The target was IscX, an Fe-S assembly protein from a Rhodospirillaceae bacterium, and the binder was a nanobody of 124 residues. Every structure and outcome described here came from computational prediction, and no binding was measured experimentally.

Target sequence: MDWEDYDAIGVALAETFPNANHLTISEGDLVRLVLSLPGFTGGTEPDRRALAAVSYAWIAAVEGPDDSSPYESKA

Starting nanobody sequence: QVQLVESGGGLVQPGGSLRLSCAASGFTLSTYDMGWFRQDPGKEREFVAALFDFGGITAYADSVKGRFTISRDNAKNTLYLQMNNPKPEDTAVYYCARARGYGNALIPEGYDYWGQGTQVTVSS

Predicted structure:
């Protein structure tokens, strides 16, 4: 998984860092979180378009209905 | 001189609680990503929890999510691991560590300073 896999990164961020504020994080701090994701192999210097795509994908992953459902606790 | 000194380990019963402390000296703890790891004899160190130096952001190993909480007290320059509802599987030596900076803060290779470890034993 590298910087071009922005949808997968967004989901992984939401799962790995559920208490992170996806709306207020700085670009530098976003890079630091992505570098800690399991299986991430991208470089430390993403371009701005890659960061923007990741940021939007993370917003989409967090604001989905995954943890507000009354059904999530069955397992 | 950077030093990390763990304390608070010991024997705990399943369903109880225990709080580990890591006193940091030689640096300001809140300016570094910090982690707790644990190790069984003959095995590699296993990630338990990380606290990033920004936003109060934390990450936990799946095996401890909802049971353990990493935190810090900046005035005391001390990192904590609150261990609620411990299980026999949580028996290990627990290590406090300071991250080297960029890189993966959820694996031992992301860390360059380690404490001596404190033994936690959860009775079966």
């Amino acid at each position: 998984m590298d910087w071009e896999d922005y949808d997968a990164i967004g989901v992984a961020l939401a799962e790995t860092f559920p208490n992170a504020n996806h709306l207020t994080i700085s670009e530098g701090d976003l890079v630091r979180l992505v570098l800690s994701l399991p299986g991430f192999t991208g470089g430390t210097e993403p371009d701005r378009r890659a960061l923007a795509a990741v940021s939007y994908a993370w917003i989409a992953a967090v604001e989905g209905p995954d943890d507000s459902s009354p059904y999530e606790s069955k397992a | 001189q950077v030093q990390l000194v763990e304390s608070g380990g010991g024997l705990v019963q399943p369903g109880g609680s225990l709080r580990l402390s890591c006193a940091a000296s030689g640096f300001t703890l809140s300016t570094y990503d910090m982690g707790w790891f644990r190790q069984d004899p003959g095995k590699e160190r296993e990630f338990v929890a990380a606290l990033f130096d920004f936003g109060g952001i934390t990450a936990y190993a799946d095996s401890v999510k909802g049971r353990f909480t990493i935190s810090r007290d900046n005035a005391k320059n001390t990192l904590y691991l609150q261990m609620n509802n411990p299980k026999p599987e949580d028996t290990a030596v627990y290590y406090c560590a300071r991250a080297r900076g960029y890189g993966n803060a959820l694996i031992p290779e992301g860390y360059d300073y380690w404490g001596q470890g404190t033994q936690v034993t959860v009775s079966s």

Residues were numbered sequentially along each chain rather than by an antibody convention. The site on the target comprised the helical residues E15, T16, D29, R32, L33, L35 and S36 and the loop residues F17, N19, A20 and P38, and so offered hydrophobic, polar and charged groups close together.

In the starting design, the binder's CDR2 laid F52, F54, I57 and A59 over the area around the target's F17 and L33, while G56 and T58 hydrogen-bonded to the target's N19. Binder residues D33 in CDR1 and D53 in CDR2 each formed a salt bridge with the target's R32. In CDR3, N104 and L106 rested against the target's S36, to which the backbone of A105 made a hydrogen bond. Each step introduced one replacement into the baseline, the best design up to that point, and was compared with it.

The first step, F54T in CDR2, ranked worse than the starting design. The phenylalanine had lain against the target's D29, R32 and L33, whereas the threonine variant could not be placed on the target with confidence. An aromatic ring can cover both a leucine and the aliphatic stem of an arginine, and a short, partly polar side chain probably could not span that surface. The starting design remained the baseline.

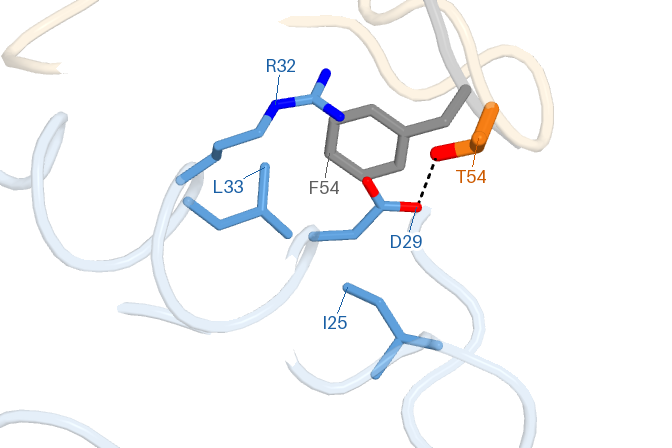
The F54T replacement beside target residues I25, D29, R32 and L33, with the old side chain in gray, the new one in orange and the target's residues in blue. Dashes in these pictures mark polar contacts in a single prediction; the description keeps to bonds found in a majority of the models.

G56L, two positions along the same loop, was predicted to be deleterious and was not kept. The backbone of the glycine had hydrogen-bonded to the target's N19, but no reliable binding mode emerged with leucine. Glycine can adopt backbone angles that are unfavorable for other residues, so the replacement may have distorted the turn that presented this bond.

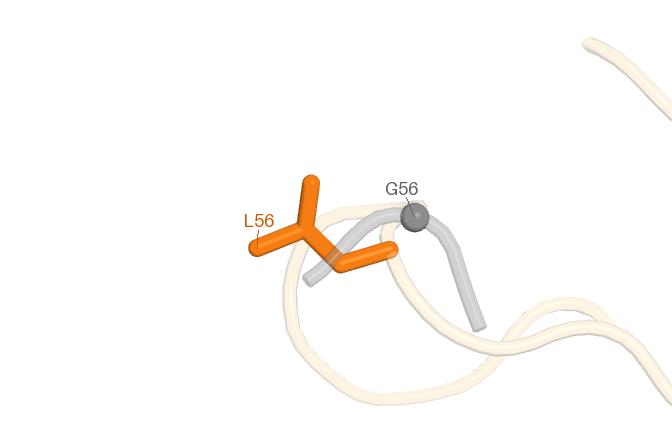
The G56L variant laid onto the earlier design's pose, with no target residue near enough to be drawn.

The next step made the replacement F54Y, which also ranked lower. Although tyrosine retained the ring that had met the target's D29, R32 and L33, the position of the variant on the target was uncertain. The added hydroxyl may have lacked room or been costly to bury. Taken with the threonine result, this suggested that the site preferred a side chain that was both large and nonpolar, and F54 stayed.

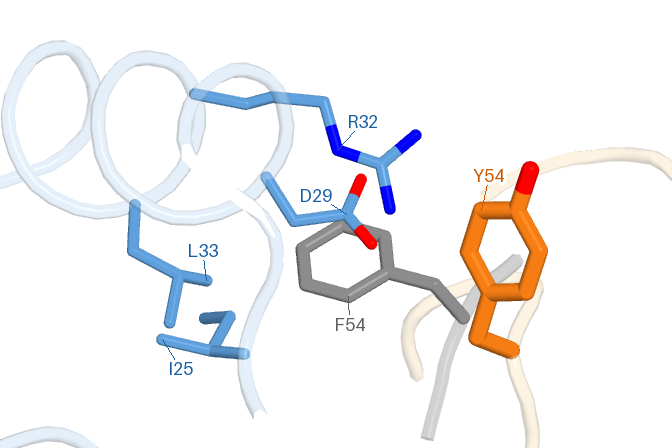
The F54Y replacement with target residues I25, D29, R32 and L33.

Replacing the neighboring aspartate, in D53L, was predicted to be harmful. D53 had formed a salt bridge with the target's R32, and the leucine variant yielded no dependable complex. Leucine is of broadly similar size but cannot pair with a positive charge, so the loss of that pairing was a plausible cause. The aspartate was retained.

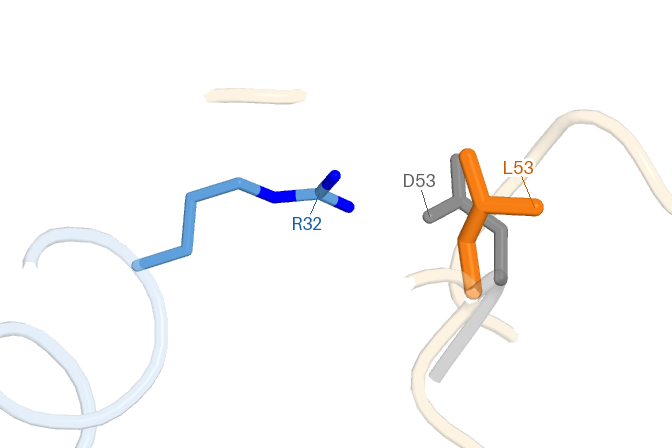
The D53L variant superposed on the earlier design's pose, next to the target's R32.

In CDR3, N104V ranked worse and was set aside. The asparagine had rested against the target's S36, while the valine variant had no well-defined placement. A polar amide may have suited the small hydroxyl of serine better than a hydrophobic group did, or the β-branched valine may have altered the shape of the loop. The contacts could not distinguish these explanations.

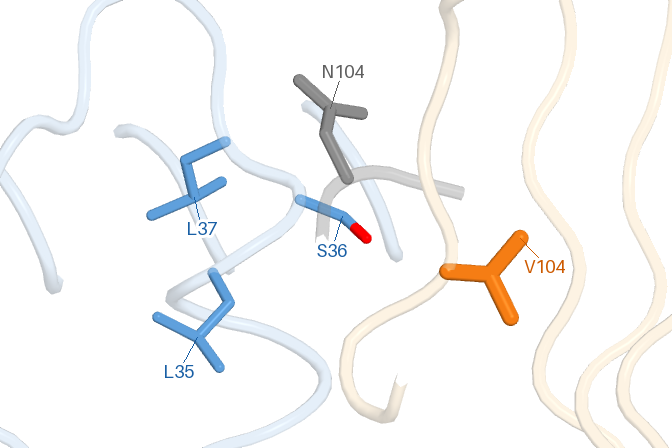
The N104V variant laid onto the earlier design's pose, with target residues L35, S36 and L37.

The CDR1 replacement D33G was predicted to be deleterious. The aspartate had been the other salt-bridge partner of the target's R32, and with glycine the modelled complex was unreliable. This replacement removed the charge and the whole side chain together, and made the backbone more flexible as well, so the result could not be assigned to charge alone. The baseline was unchanged.

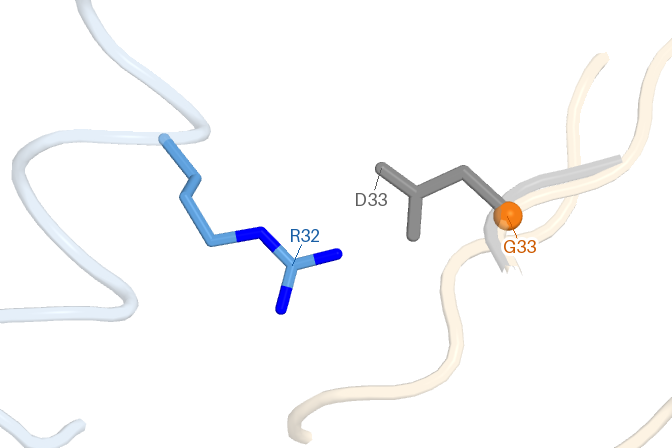
The D33G variant placed on the earlier design's pose, near the target's R32.

With I57Q in CDR2, the design ranked lower than the baseline. The isoleucine had sat against the target's F17, A20 and L33, and the glutamine variant did not settle into a credible binding mode. Those target side chains are all nonpolar and offer no hydrogen-bonding partner to an amide, which probably made glutamine a poor occupant of the patch. I57 was kept.

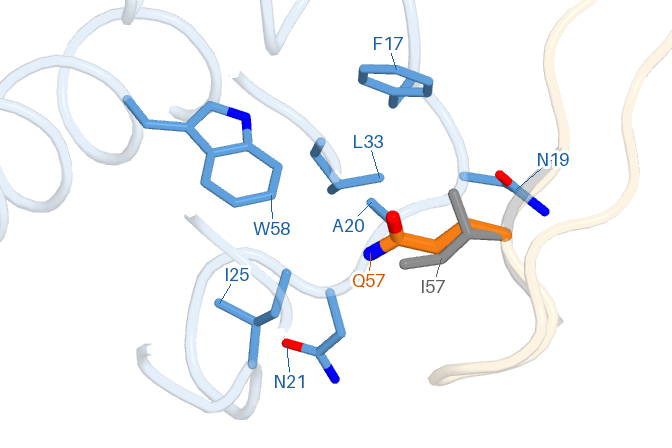
The I57Q variant laid onto the earlier design's pose, among target residues that include F17, N19, A20 and L33.

Position 53 was revisited with D53Y, which was predicted to be harmful and was discarded. The salt bridge to the target's R32 was no longer possible, and the arrangement of the two proteins became uncertain. Tyrosine can in principle stack against arginine, but there was no sign that this compensated. The leucine and tyrosine results together suggested that a small, acidic residue suited this position in the starting design.

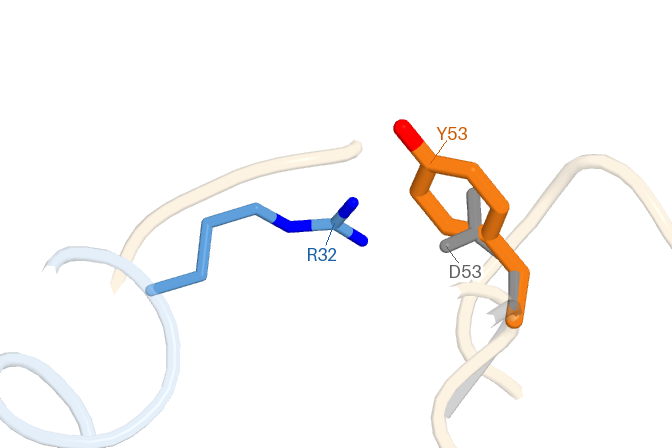
The D53Y variant superposed on the earlier design's pose, with the target's R32.

A59P, at the end of CDR2, ranked worse, leaving the starting design in place. The alanine had touched the target's F17, whereas the proline variant could not be positioned reliably. Proline restricts the backbone and lacks an amide hydrogen, so it may have disturbed the strand carrying both this contact and the hydrogen bonds from the adjacent T58 to the target's N19.

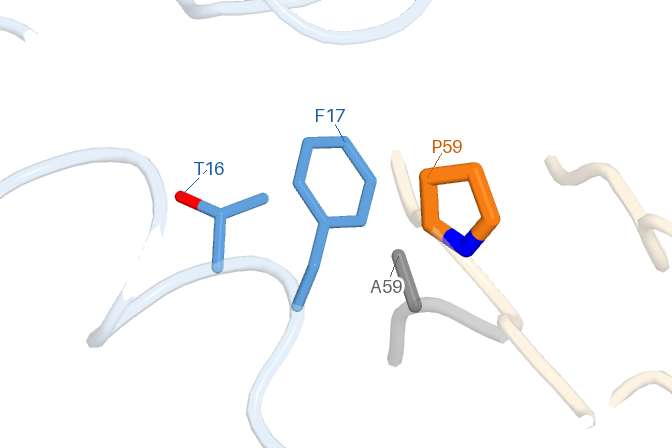
The A59P replacement beside target residues T16 and F17.

The following step, D33V in CDR1, ranked better and became the baseline. The salt bridge from the aspartate to the target's R32 gave way to only marginal contact from the valine, so the direct contacts did not explain the gain. Since valine was favored where glycine had not been, the position seemed to need side-chain bulk more than charge. One possibility was that valine supported the surrounding loops while D53 continued to pair with the arginine.

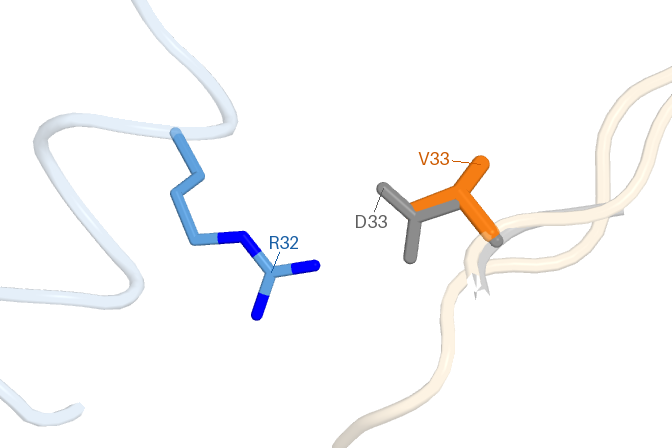
The D33V replacement next to the target's R32.

On this background, I107L in CDR3 ranked far higher and was carried forward with D33V. Neither the isoleucine nor the leucine made any consistent contact with the target. Elsewhere, the salt bridge between the binder's D53 and the target's R32 disappeared, as did the contact between the binder's N104 and the target's S36. The large gain was therefore presumably indirect: moving the branch point of the side chain may have changed how CDR3 lay against the body of the nanobody. In the resulting model, the binder's Y102 lay against the target's R32, its L106 against P38 and its F52 against S36.

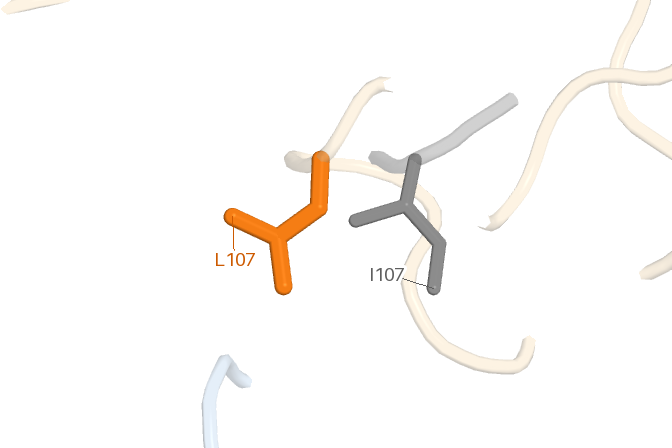
The I107L replacement, with no target residue close enough to be drawn.

Y102F, also in CDR3, was predicted to be strongly deleterious and was not adopted. Whereas the tyrosine had lain against the target's R32, the phenylalanine only grazed L35. The binder lost the contacts of F52 with the target's S36 and of L106 with P38, and regained the D53 salt bridge, the N104 contact with S36 and the backbone hydrogen bond from A105 to S36. The interface thus reverted toward its starting arrangement. As the two side chains differ only by a hydroxyl, that group probably helped to hold the ring and its loop in the more favorable position.

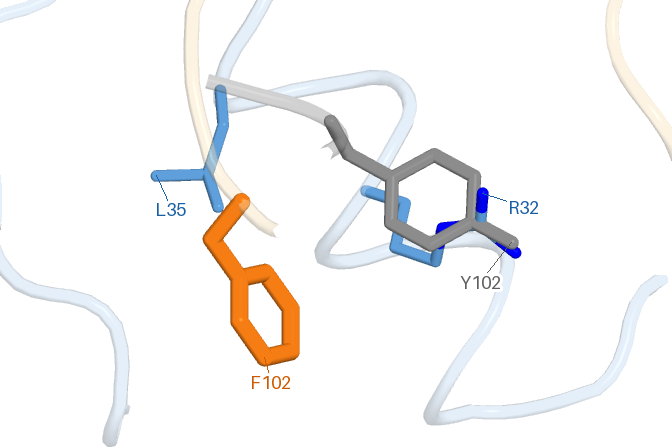
The Y102F replacement with target residues R32 and L35, the previous binder being laid onto the new pose.

The design carrying L106T ranked far worse than the baseline, so the leucine stayed. It had rested against the target's P38, while the threonine made only slight contact with S36. The binder's Y102 and N104 came to lie against the target's L35, and the D53 salt bridge to R32 returned. Leucine is well suited to the nonpolar ring of proline, and the shorter, more polar threonine apparently could not anchor this end of CDR3, which let the loop shift.

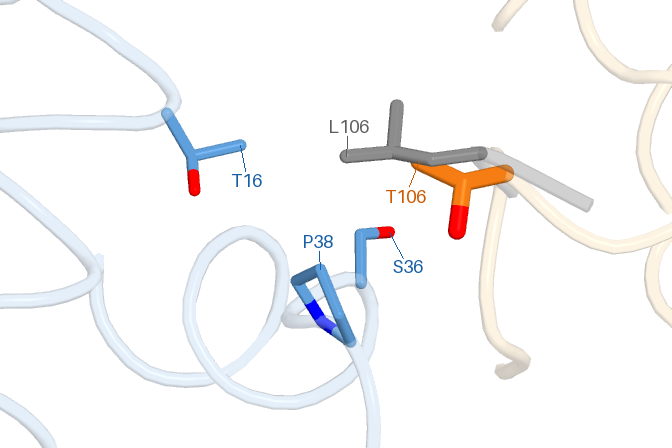
The L106T replacement with target residues T16, S36 and P38.

G103I, within the same loop, was predicted to be beneficial and joined D33V and I107L in the baseline. Glycine and isoleucine alike only brushed the target's L35, and no contact was gained or lost elsewhere, so the interface offered no direct explanation. A β-branched residue in place of a flexible glycine may have stiffened CDR3 in a conformation that already fitted the target.

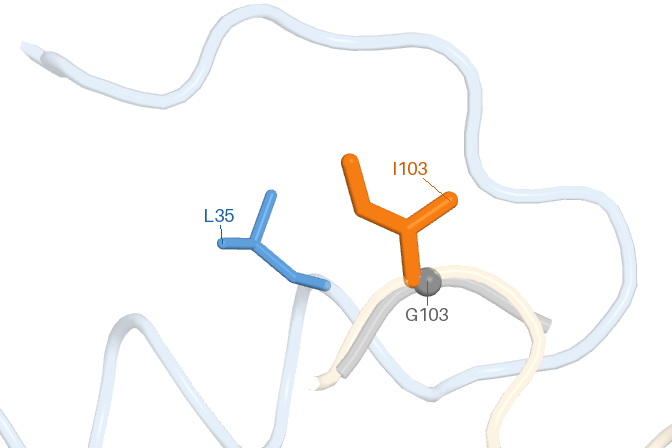
The G103I replacement beside the target's L35.

Against this baseline, Y102D ranked lower and was dropped. The aspartate kept the contact that tyrosine had made with the target's R32 and added a salt bridge to it, and the salt bridge from D53 also reappeared. The extra charge pairing evidently did not make up for the tyrosine. Exposed salt bridges often contribute little once the cost of shedding water is paid, and a broad ring may have covered the arginine more effectively.

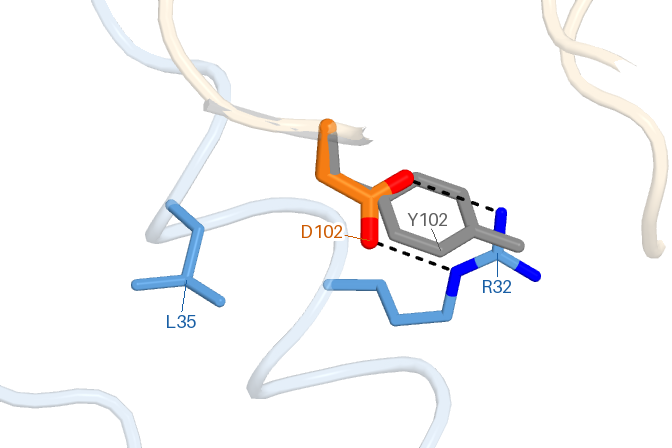
The Y102D replacement with target residues R32 and L35.

The replacement Y102W was predicted to be very harmful, and the baseline was retained. Tryptophan still lay against the target's R32 and gained a backbone-to-backbone hydrogen bond with S36, so the contacts did not account for the large decline. The bulkier ring may have displaced the loop. Phenylalanine, aspartate and tryptophan had all ranked below tyrosine, which suggested that the position depended on the combination of a single ring and a polar tip.

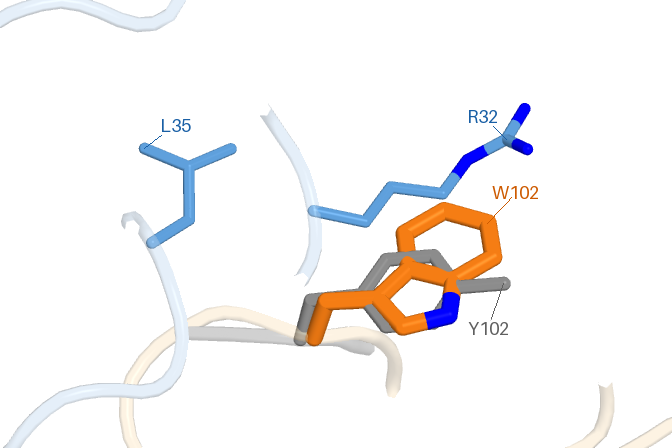
The Y102W replacement alongside target residues R32 and L35.

The best design overall was D33V/G103I/I107L, which ranked far better than the starting design and had a confidently predicted interface.

Final nanobody sequence: QVQLVESGGGLVQPGGSLRLSCAASGFTLSTYVMGWFRQDPGKEREFVAALFDFGGITAYADSVKGRFTISRDNAKNTLYLQMNNPKPEDTAVYYCARARGYINALLPEGYDYWGQGTQVTVSS

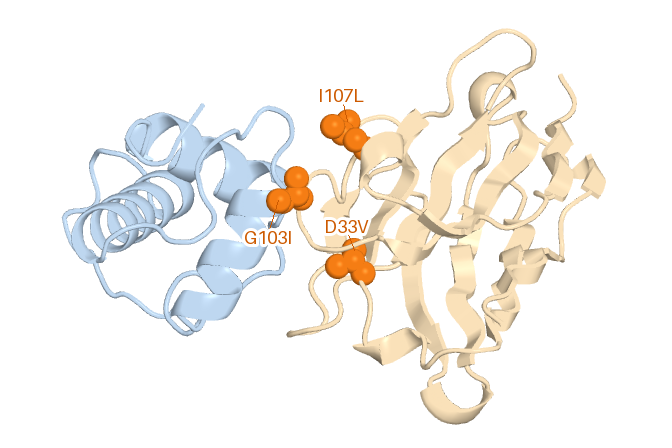
The whole final complex, with the target in pale blue, the binder in pale orange and the side chains that differ from the start as orange spheres.

Overall, the predictions favored a binder that covered the target's hydrophobic patch with nonpolar CDR2 side chains: F52 against F17, L33 and S36, F54 against D29, R32 and L33, I57 against F17, A20 and L33, and the small A59 against F17. Hydrogen bonds bordered this core, from the binder's G56 and T58 to the target's N19 and from the framework residue K65 to the backbone of the target's E15, although positions 52, 58 and 65 were never varied. In CDR3, the predictions favored tyrosine at position 102 against the target's R32 and leucine at 106 against P38. They also favored valine at 33, isoleucine at 103 and leucine at 107, which had little or no contact with the target and probably acted through loop shape.

The replacements to avoid, by the same predictions, were more polar side chains at binder positions 54, 57 and 106, leucine in place of G56, proline at 59, glycine at 33 and any of the tested substitutes for Y102. D53 and N104 were also better left in place, though they were tested only in the starting design and their contacts were absent from the final one. Additional salt bridges to the target's R32 were no guide to a higher rank, and the predictions instead favored close nonpolar and aromatic coverage of the site by well-supported loops.